Mutating a minibinder against a DUF371 domain-containing protein

The target is a DUF371 domain-containing protein, with the sequence: MIILDEIEFEGCEKIKATHRTTIEVTKENYITERGDCIIGINSNKSVVDLNKTTKEFLKSGNEIIIEIRVENISDKIIAIGSPNLLLTNQKSIVIRKSDFIDDRTMAIKSNKAAIDVDRKIVEILKNKARGKLILWKR

The binder starts as: MRIYEILSRFGVDDESFRRASDRILEVARRRGISESVQDELSYLMWELFDLYRSGRISARTLVSVLIAVYYYISRGEPEAAIRALRRVLRSQ

The predicted pose of the binder on its target:
């Protein structure tokens, strides 16, 4: 397995991670009323900032493995890209269970949404730990 | 009288809108409307709210459209709900 990209972010006390269809990481330093999907704030990247090779891989519709790593614990998400991805949003990265695409969408047909993320990871993030999304290809 | 207490009696704030949209999506989910359509509904409702926040549509228009969306979703007619949202968004 090969690392395509890494995204760094911070936890926040207000993280809920209860959203049934999406996961989000944002560059913003706060959680908005849209925030049930947010697992990380103060991200160093949004979808627009992904590496060129990462964007090409995603737009080819390939399977991607998305690892949420916090301290010594990780959780893995399996999703796919799509030629219809925009990857233009300047604030956020969104992973979706559905096949809906907006400008924040990095991956679709995910096997997990925010509610499915390991609750131990969510609790560590609520205590303001730092985390990473690590994007892998097989 | 829900739909978050008719968007907080037309004073429409972020919390009343969030609760209204969550209620509509909950009804969609319980009626078996696909997750893709649920995501599209969410996207369009938030676009509509952004028009309201920017002053491009009135509170009355926002409320009227969301009530229509709630009605259509409750009847299992998601295509009509999406059309109602898109119609207002296109006119801006």
């Amino acid at each position: 397995m090969i690392i395509l990209d890494e995204i760094e972010f911070e936890g926040c006390e207000k993280i809920k991670a209860t959203h049934r269809t999406t996961i989000e990481v944002t560059k913003e330093n706060y959680i908005t009323e849209r925030g049930d999907c947010i697992i990380g704030i103060n991200s160093n990247k949004s979808v627009v900032d992904l590496n060129k090779t990462t964007k090409e891989f995603l737009k080819s519709g390939n399977e991607i493995i998305i690892e949420i790593r916090v301290e010594n614990i990780s959780d893995k998400i399996i999703a796919i890209g799509s030629p219809n991805l925009l990857l233009t949003n300047q604030k956020s990265i969104v992973i979706r269970k559905s096949d809906f695409i907006d400008d924040r969408t990095m991956a679709i047909k995910s096997n997990k949404a925010a509610i499915d993320v390991d609750r131990k990871i969510v609790e560590i993030l609520k205590n303001k730990a730092r985390g990473k999304l690590i994007l892998w290809k097989r | 009288m829900r739909i978050y207490e008719i968007l907080s009696r037309f004073g429409v704030d972020d919390e009343s809108f969030r609760r209204a949209s969550d209620r509509i999506l909950e009804v969609a989910r319980r009626r078996g409307i696909s997750e893709s359509v649920q995501d599209e509904l969410s996207y369009l409702m938030w676009e509509l709210f952004d028009l309201y926040r920017s002053g491009r549509i009135s509170a009355r228009t926002l409320v009227s459209v969301l009530i229509a969306v709630y009605y259509y979703i409750s009847r299992g007619e998601p295509e009509a709900a999406i059309r109602a949202l898109r119609r207002v968004l296109r006119s801006q």

All structures here are computed, and each effect on binding is a prediction rather than a measurement.

The first trial makes Glu35→Gln and Asp39→Asn on the binder's second helix. Glu35 rests against target Thr21, while Asp39 hydrogen-bonds to target Thr21 and Ser98, forms a salt bridge with Arg96 and lies against Phe100. Adding these mutations should make binding much weaker. The variant has no reliable placement on the target. An amide keeps the shape of a carboxylate but not its charge, so losing the bridge to Arg96 is a plausible cause.

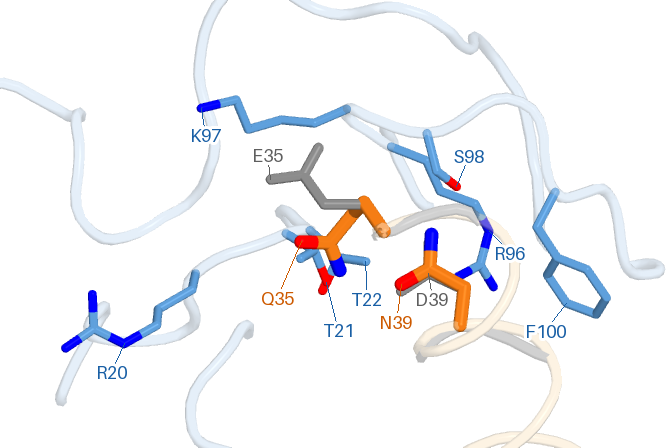
Asp39→Asn and Glu35→Gln, laid onto the parent's pose near target Thr21, Arg96, Ser98 and Phe100, with old side chains gray, new ones orange and target residues blue. The close-ups each come from a single predicted structure, whose polar contacts are dashed; a bond that most other predictions lack is treated as absent in the text.

Trial 2 returns to the starting design, which remains the parent, for Glu35→Arg and Glu40→Gln. These glutamates touch target Thr21 and Phe100, respectively. Introduce the pair and the model gives a steep decline in binding, with no trustworthy pose. Arginine may be unwelcome so near target Arg20 and Lys97.

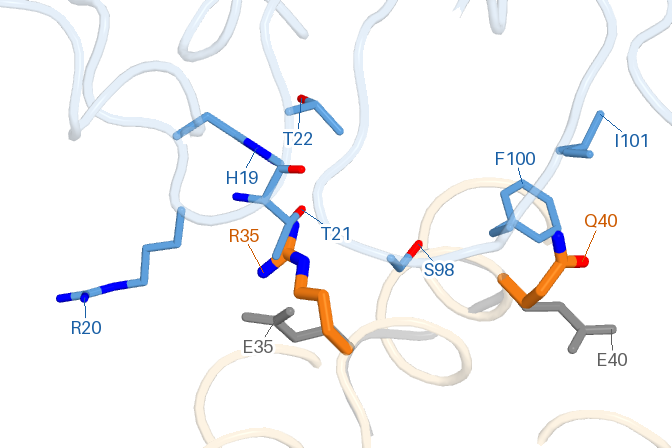
Glu40→Gln and Glu35→Arg on the parent's pose, near target Arg20, Thr21 and Phe100.

Trial 3 changes the same neighbors of target Thr21 and Phe100, with Glu35→Ile and Glu40→Asp. Predicted binding afterward is far weaker, and the docking is uncertain. Aspartate keeps the charge but is shorter and less suited to a helix, so it may not reach Phe100. The isoleucine's share cannot be separated out.

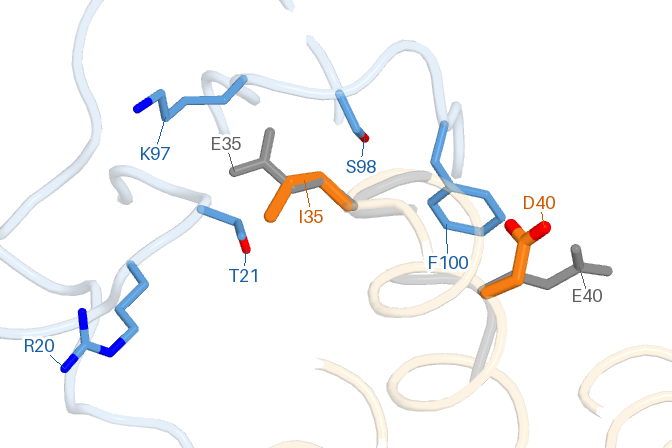
Glu35→Ile and Glu40→Asp on the parent's pose, near target Thr21, Lys97, Ser98 and Phe100.

Trial 4 makes Glu40→Thr and Tyr43→Asn. Both original side chains lie against target Phe100, and the tyrosine also meets Asp102. The pair is computed to be highly unfavorable for binding, and no dependable complex emerges. Small polar side chains probably leave the Phe100 ring with too little cover.

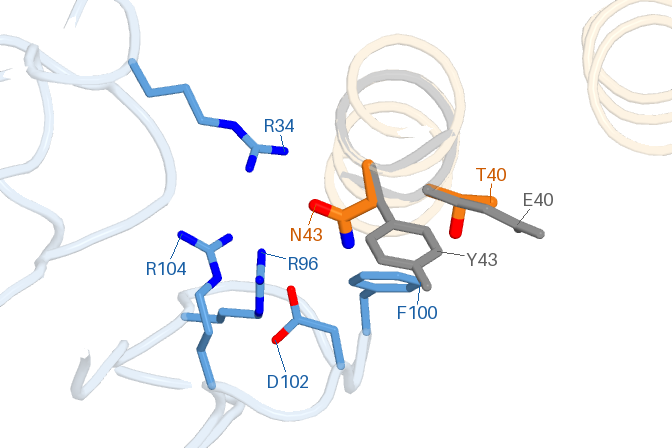
Tyr43→Asn and Glu40→Thr on the parent's pose, near target Phe100 and Asp102.

Trial 5 moves to the binder's first helix with Asp14→His and Arg29→Glu. Asp14 touches target Glu33, and Arg29 leans on target Arg20 despite their shared charge. Carrying both mutations, the binder is expected to interact far more weakly than the parent. Its position is unresolved. On charge alone both changes look helpful, so the contacts do not explain this result.

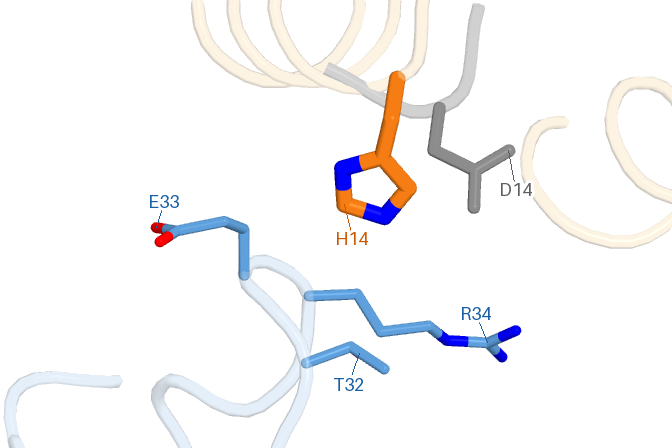
Asp14→His beside target Thr32, Glu33 and Arg34.

Trial 6 makes Tyr43→Glu and Trp46→Tyr. Tyr43 covers target Phe100 and Asp102, and Trp46 lies across target Glu33 and Arg34. The predicted direction for binding is sharply downward, with no credible pose. Position 46 stays aromatic, so I suspect position 43 more, where an acid replaces a ring right beside Asp102.

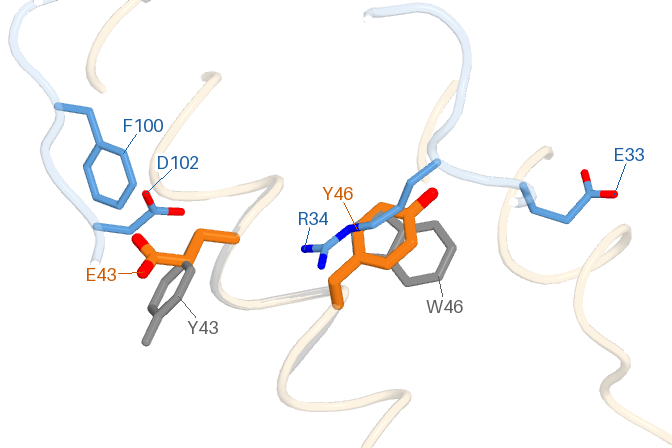
Tyr43→Glu and Trp46→Tyr on the parent's pose, near target Glu33, Arg34, Phe100 and Asp102.

Trial 7 combines Asp39→Asn with Glu40→Ser, altering the partner of target Thr21, Arg96 and Ser98 along with a neighbor of Phe100. These mutations should weaken binding greatly. The model cannot settle the binder in place. Asn39 has now appeared in two such variants, which strengthens the suspicion that the charge matters, though serine also offers Phe100 little surface.

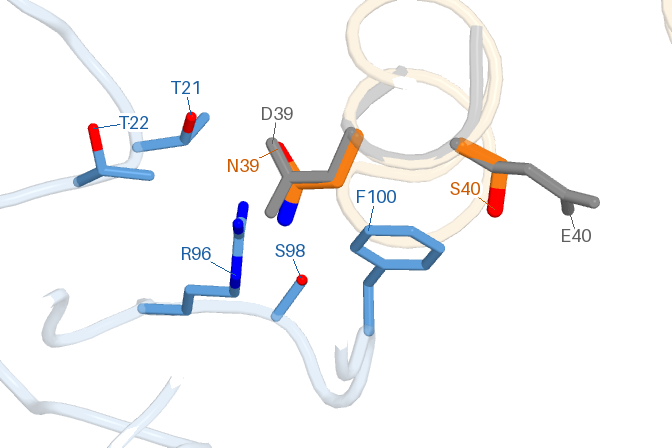
Asp39→Asn and Glu40→Ser on the parent's pose, near target Thr21, Arg96, Ser98 and Phe100.

Trial 8 makes Glu35→Asp, next to target Thr21, and Trp46→Gly, over target Glu33 and Arg34. Introduce these and you get a decline in predicted binding. The binder docks in a shifted position: Asp35 only grazes target Thr21 and Ser98, Gly46 has no lasting contact, and binder Arg29 leaves target Arg20. Trimming side chains at both ends of the helix's contact face probably lets it slip.

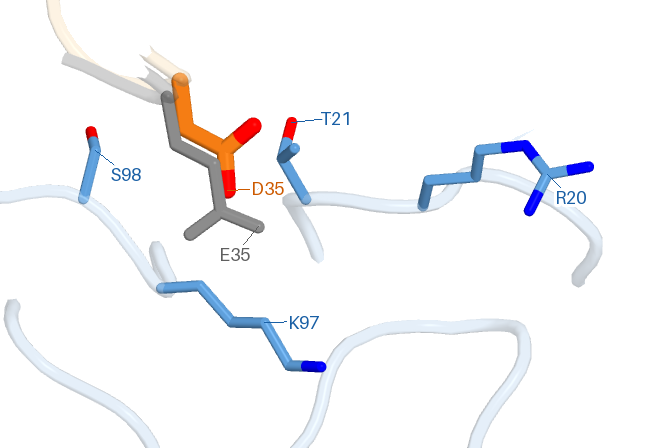
Glu35→Asp near target Arg20, Thr21, Lys97 and Ser98.

Trial 9 makes Arg18→Trp and Glu40→Lys. Arg18 lies against target Glu33 and forms a salt bridge with it, while Glu40 touches target Phe100. Modelled binding after the change is weaker. Trp18 still meets Glu33 but cannot pair with its charge, a likely cost, and binder Asp22 no longer sits close to target Asp36. Lys40 keeps the Phe100 contact, suggesting that this contact depends more on a long side chain than on its charge.

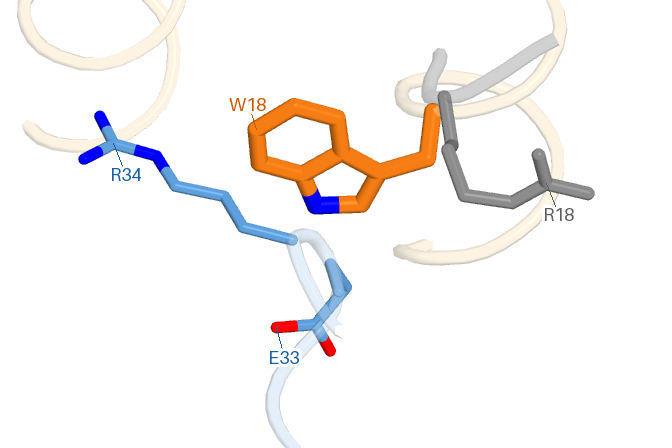
Arg18→Trp beside target Glu33 and Arg34.

Trial 10 pairs Glu40→Ser with Tyr43→Arg, replacing two residues that flank target Phe100. The combination is predicted to be very unfavorable for binding, and it yields no convincing pose. Arginine could in principle pair with target Asp102, but any such gain apparently fails to offset the lost packing around Phe100.

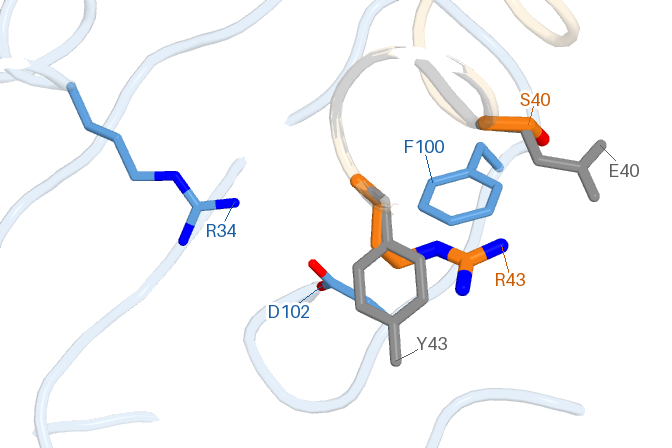
Tyr43→Arg and Glu40→Ser on the parent's pose, near target Arg34, Phe100 and Asp102.

Trial 11 makes Asp39→Tyr and Glu40→Lys, where the original acids both touch target Phe100 and Asp39 bridges to Arg96. With these, the binder's computed interaction is much weaker than the parent's, and its placement is unreliable. Lys40 still allowed docking in trial 9, so tyrosine is the likelier culprit, being bulky and uncharged where a small carboxylate made close polar bonds.

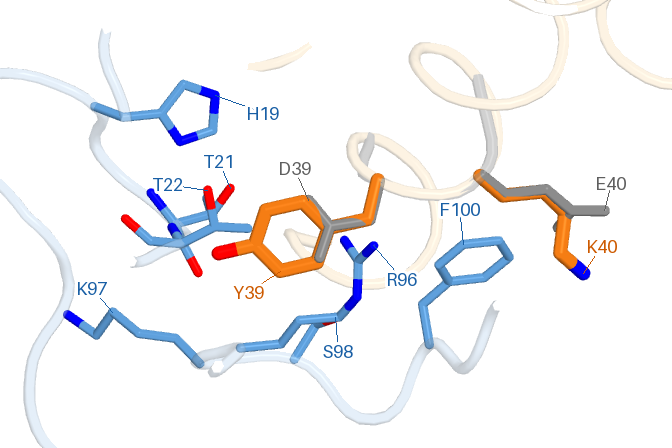
Asp39→Tyr and Glu40→Lys on the parent's pose, near target Thr21, Arg96, Ser98 and Phe100.

Trial 12 makes Arg29→Glu, against target Arg20, and Glu40→Ala, against target Phe100. Predicted binding heads steeply down, and no firm pose results. Alanine is probably too short to cover Phe100. Glu29 also featured in trial 5, so an opposite charge facing Arg20 seems to be no easy gain.

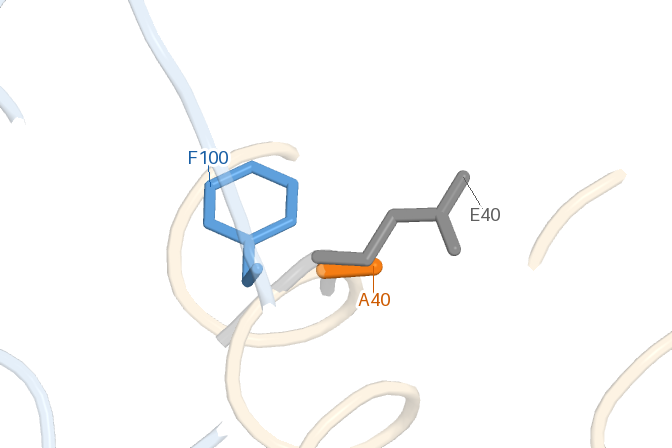
Glu40→Ala beside target Phe100.

Trial 13 makes Glu35→Pro, at the contact with target Thr21, and Trp46→Glu, at the contact with target Glu33 and Arg34. Adding them should make binding far weaker. The model finds no stable arrangement. Proline may disturb the start of the helix, and glutamate trades a broad ring for a charge that would repel Glu33.

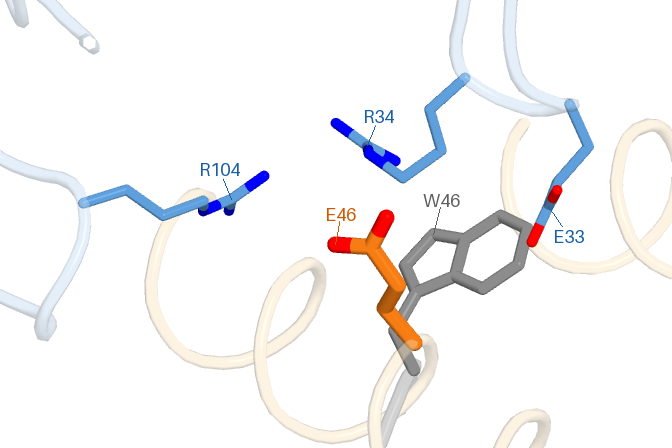
Trp46→Glu near target Glu33, Arg34 and Arg104.

Trial 14 makes Val37→Asp and Trp46→Arg. Val37 has no consistent contact with the target, whereas Trp46 covers target Glu33 and Arg34. Introduce both and expected binding falls heavily, leaving the pose in doubt. Arginine could repel Arg34, and if Val37 helps hold the binder's core together, an acid there could upset the fold.

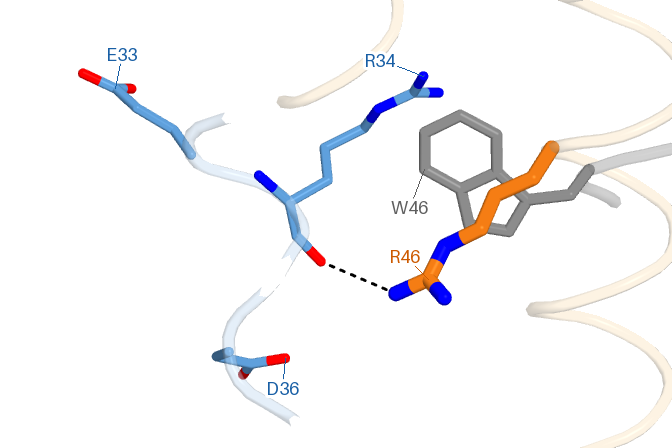
Trp46→Arg near target Glu33, Arg34 and Asp36.

Trial 15 makes Ser21→Asp and Trp46→Phe. Binder Ser21 has no steady partner on the target, and Trp46 rests on target Glu33 and Arg34. Predicted binding after these mutations is stronger, and the variant becomes the parent. Phe46 keeps the tryptophan's contacts, while Asp21 stays clear of the target. Around target Glu33, binder Arg53 forms a salt bridge as Arg18 gives one up, and binder Asp14 and Asp50 come close despite their like charge. The smaller ring may let this region settle better, though neither mutation is tested alone.

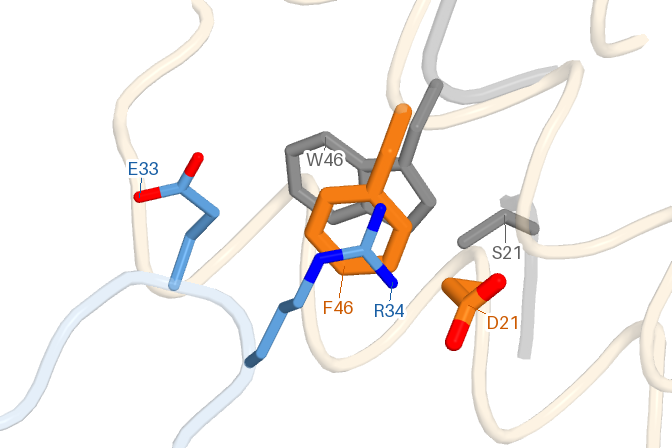
Trp46→Phe and Ser21→Asp, shown with target Glu33 and Arg34.

Trial 16 adds Arg29→Tyr and Phe49→Tyr. Arg29 presses against the likewise positive target Arg20, and Phe49 just brushes target Glu33. The pair is computed to be favorable for binding, and both are carried forward. Tyr29 still lies on Arg20, now without the repulsion, and an aromatic face is a good partner for a guanidinium group. Tyr49 makes no persistent contact here, so position 29 is the likelier, but unproven, source of the gain.

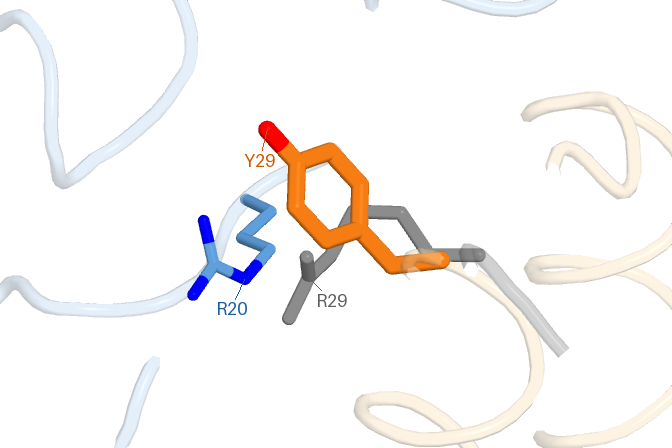
Arg29→Tyr beside target Arg20.

Trial 17 makes Arg18→Val and Phe46→Met. In this parent, Arg18 touches target Glu33, sits near Lys16 and forms a salt bridge with target Asp36, while Phe46 covers Glu33 and Arg34. Carrying these mutations, the binder is predicted to hold the target far more weakly, so the parent stands. Val18 still touches Glu33, and Met46 keeps the ring's partners. Target Arg34 even gains a salt bridge from binder Asp21 and hydrogen bonds from binder Ser42, while binder Asp14 and Asp50 draw away from Glu33. The new bonds apparently cannot make up for losing the Asp36 bridge and the flat ring.

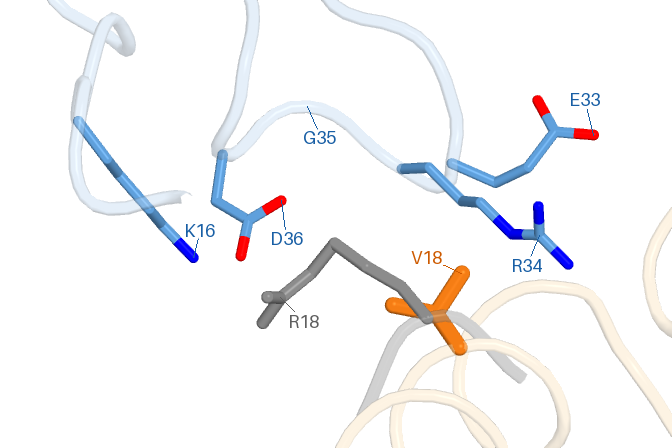
Arg18→Val near target Lys16, Glu33, Arg34 and Asp36.

Trial 18 makes Asp22→Glu and Glu35→Ile. Binder Asp22 lies near the like charge of target Asp36, and Glu35 touches target Thr21. The predicted direction for binding is upward, giving a new parent. Glu22 remains near Asp36, but Ile35 now nestles against target Lys97 and Ser98 as well as Thr21. That broader nonpolar packing is a plausible reason, although Glu22 may also steady its helix. The same isoleucine appeared in trial 3, so the loss there may have come from its companion, Glu40→Asp, or from the different parent.

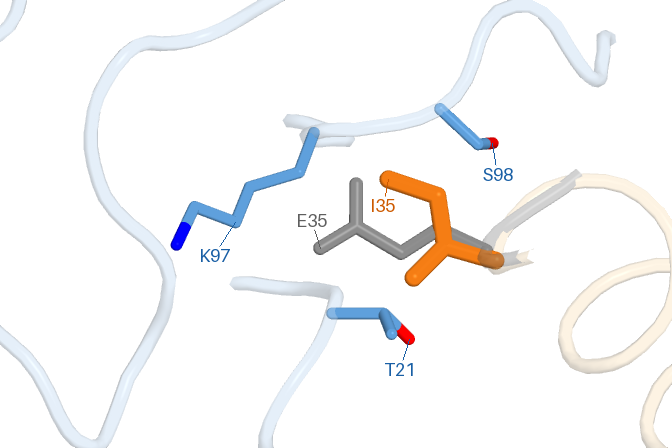
Glu35→Ile against target Thr21, Lys97 and Ser98.

Trial 19 makes Ile35→Ala and Glu40→Ser. Ile35 fits against target Thr21, Lys97 and Ser98, and Glu40 against Phe100. These mutations should make binding much weaker, and they are not kept. Ala35 retains only Ser98, Ser40 hardly reaches Phe100, and binder Tyr49 loses a contact it makes with target Glu33 in this parent. Both positions seem to need side chains large enough to reach the target's loop.

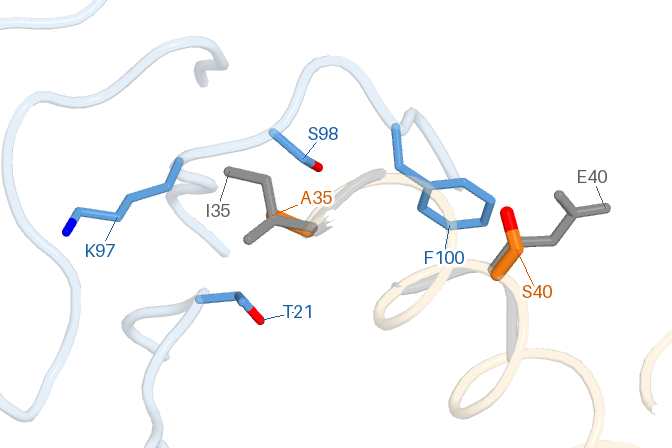
Ile35→Ala and Glu40→Ser near target Thr21, Lys97, Ser98 and Phe100.

The best design is therefore the one from trial 18, carrying Ser21→Asp, Asp22→Glu, Arg29→Tyr, Glu35→Ile, Trp46→Phe and Phe49→Tyr. It is predicted to bind far better than the start, with a confidently modelled interface. Its sequence is: MRIYEILSRFGVDDESFRRADERILEVAYRRGISISVQDELSYLMFELYDLYRSGRISARTLVSVLIAVYYYISRGEPEAAIRALRRVLRSQ

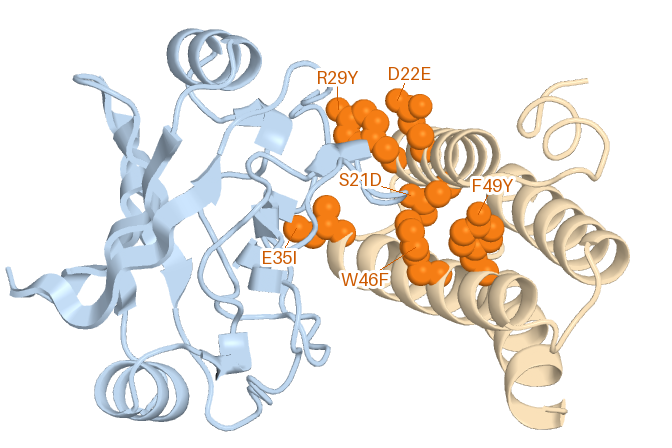
The final complex, with the target pale blue, the binder pale orange and the side chains that differ from the start as orange spheres.

For this target, the predictions favor an interface built on the binder's second helix, with the caveat that every mutation came in a pair. Binder position 39 wants a small acid that bonds to target Thr21, Arg96 and Ser98, with binder Ser36 nearby hydrogen-bonding to target Asp99. Target Phe100 wants covering by a long side chain at binder position 40, where glutamate is never bettered, and by the ring of Tyr43. A branched hydrophobic residue at binder position 35 suits target Thr21, Lys97 and Ser98, phenylalanine at 46 suits target Glu33 and Arg34, and tyrosine at 29 suits target Arg20. Binder Arg18 and Arg53 supply positive partners for target Asp36 and Glu33, respectively.

The predictions argue against removing the charge at binder position 18 or 39, shortening 35 or 40, giving up the ring at 43 or 46, and placing glutamate at 29. Like charges near target Glu33 and Asp36 persist in the best design, so close packing and a few well-placed salt bridges appear to matter more than matching every charge.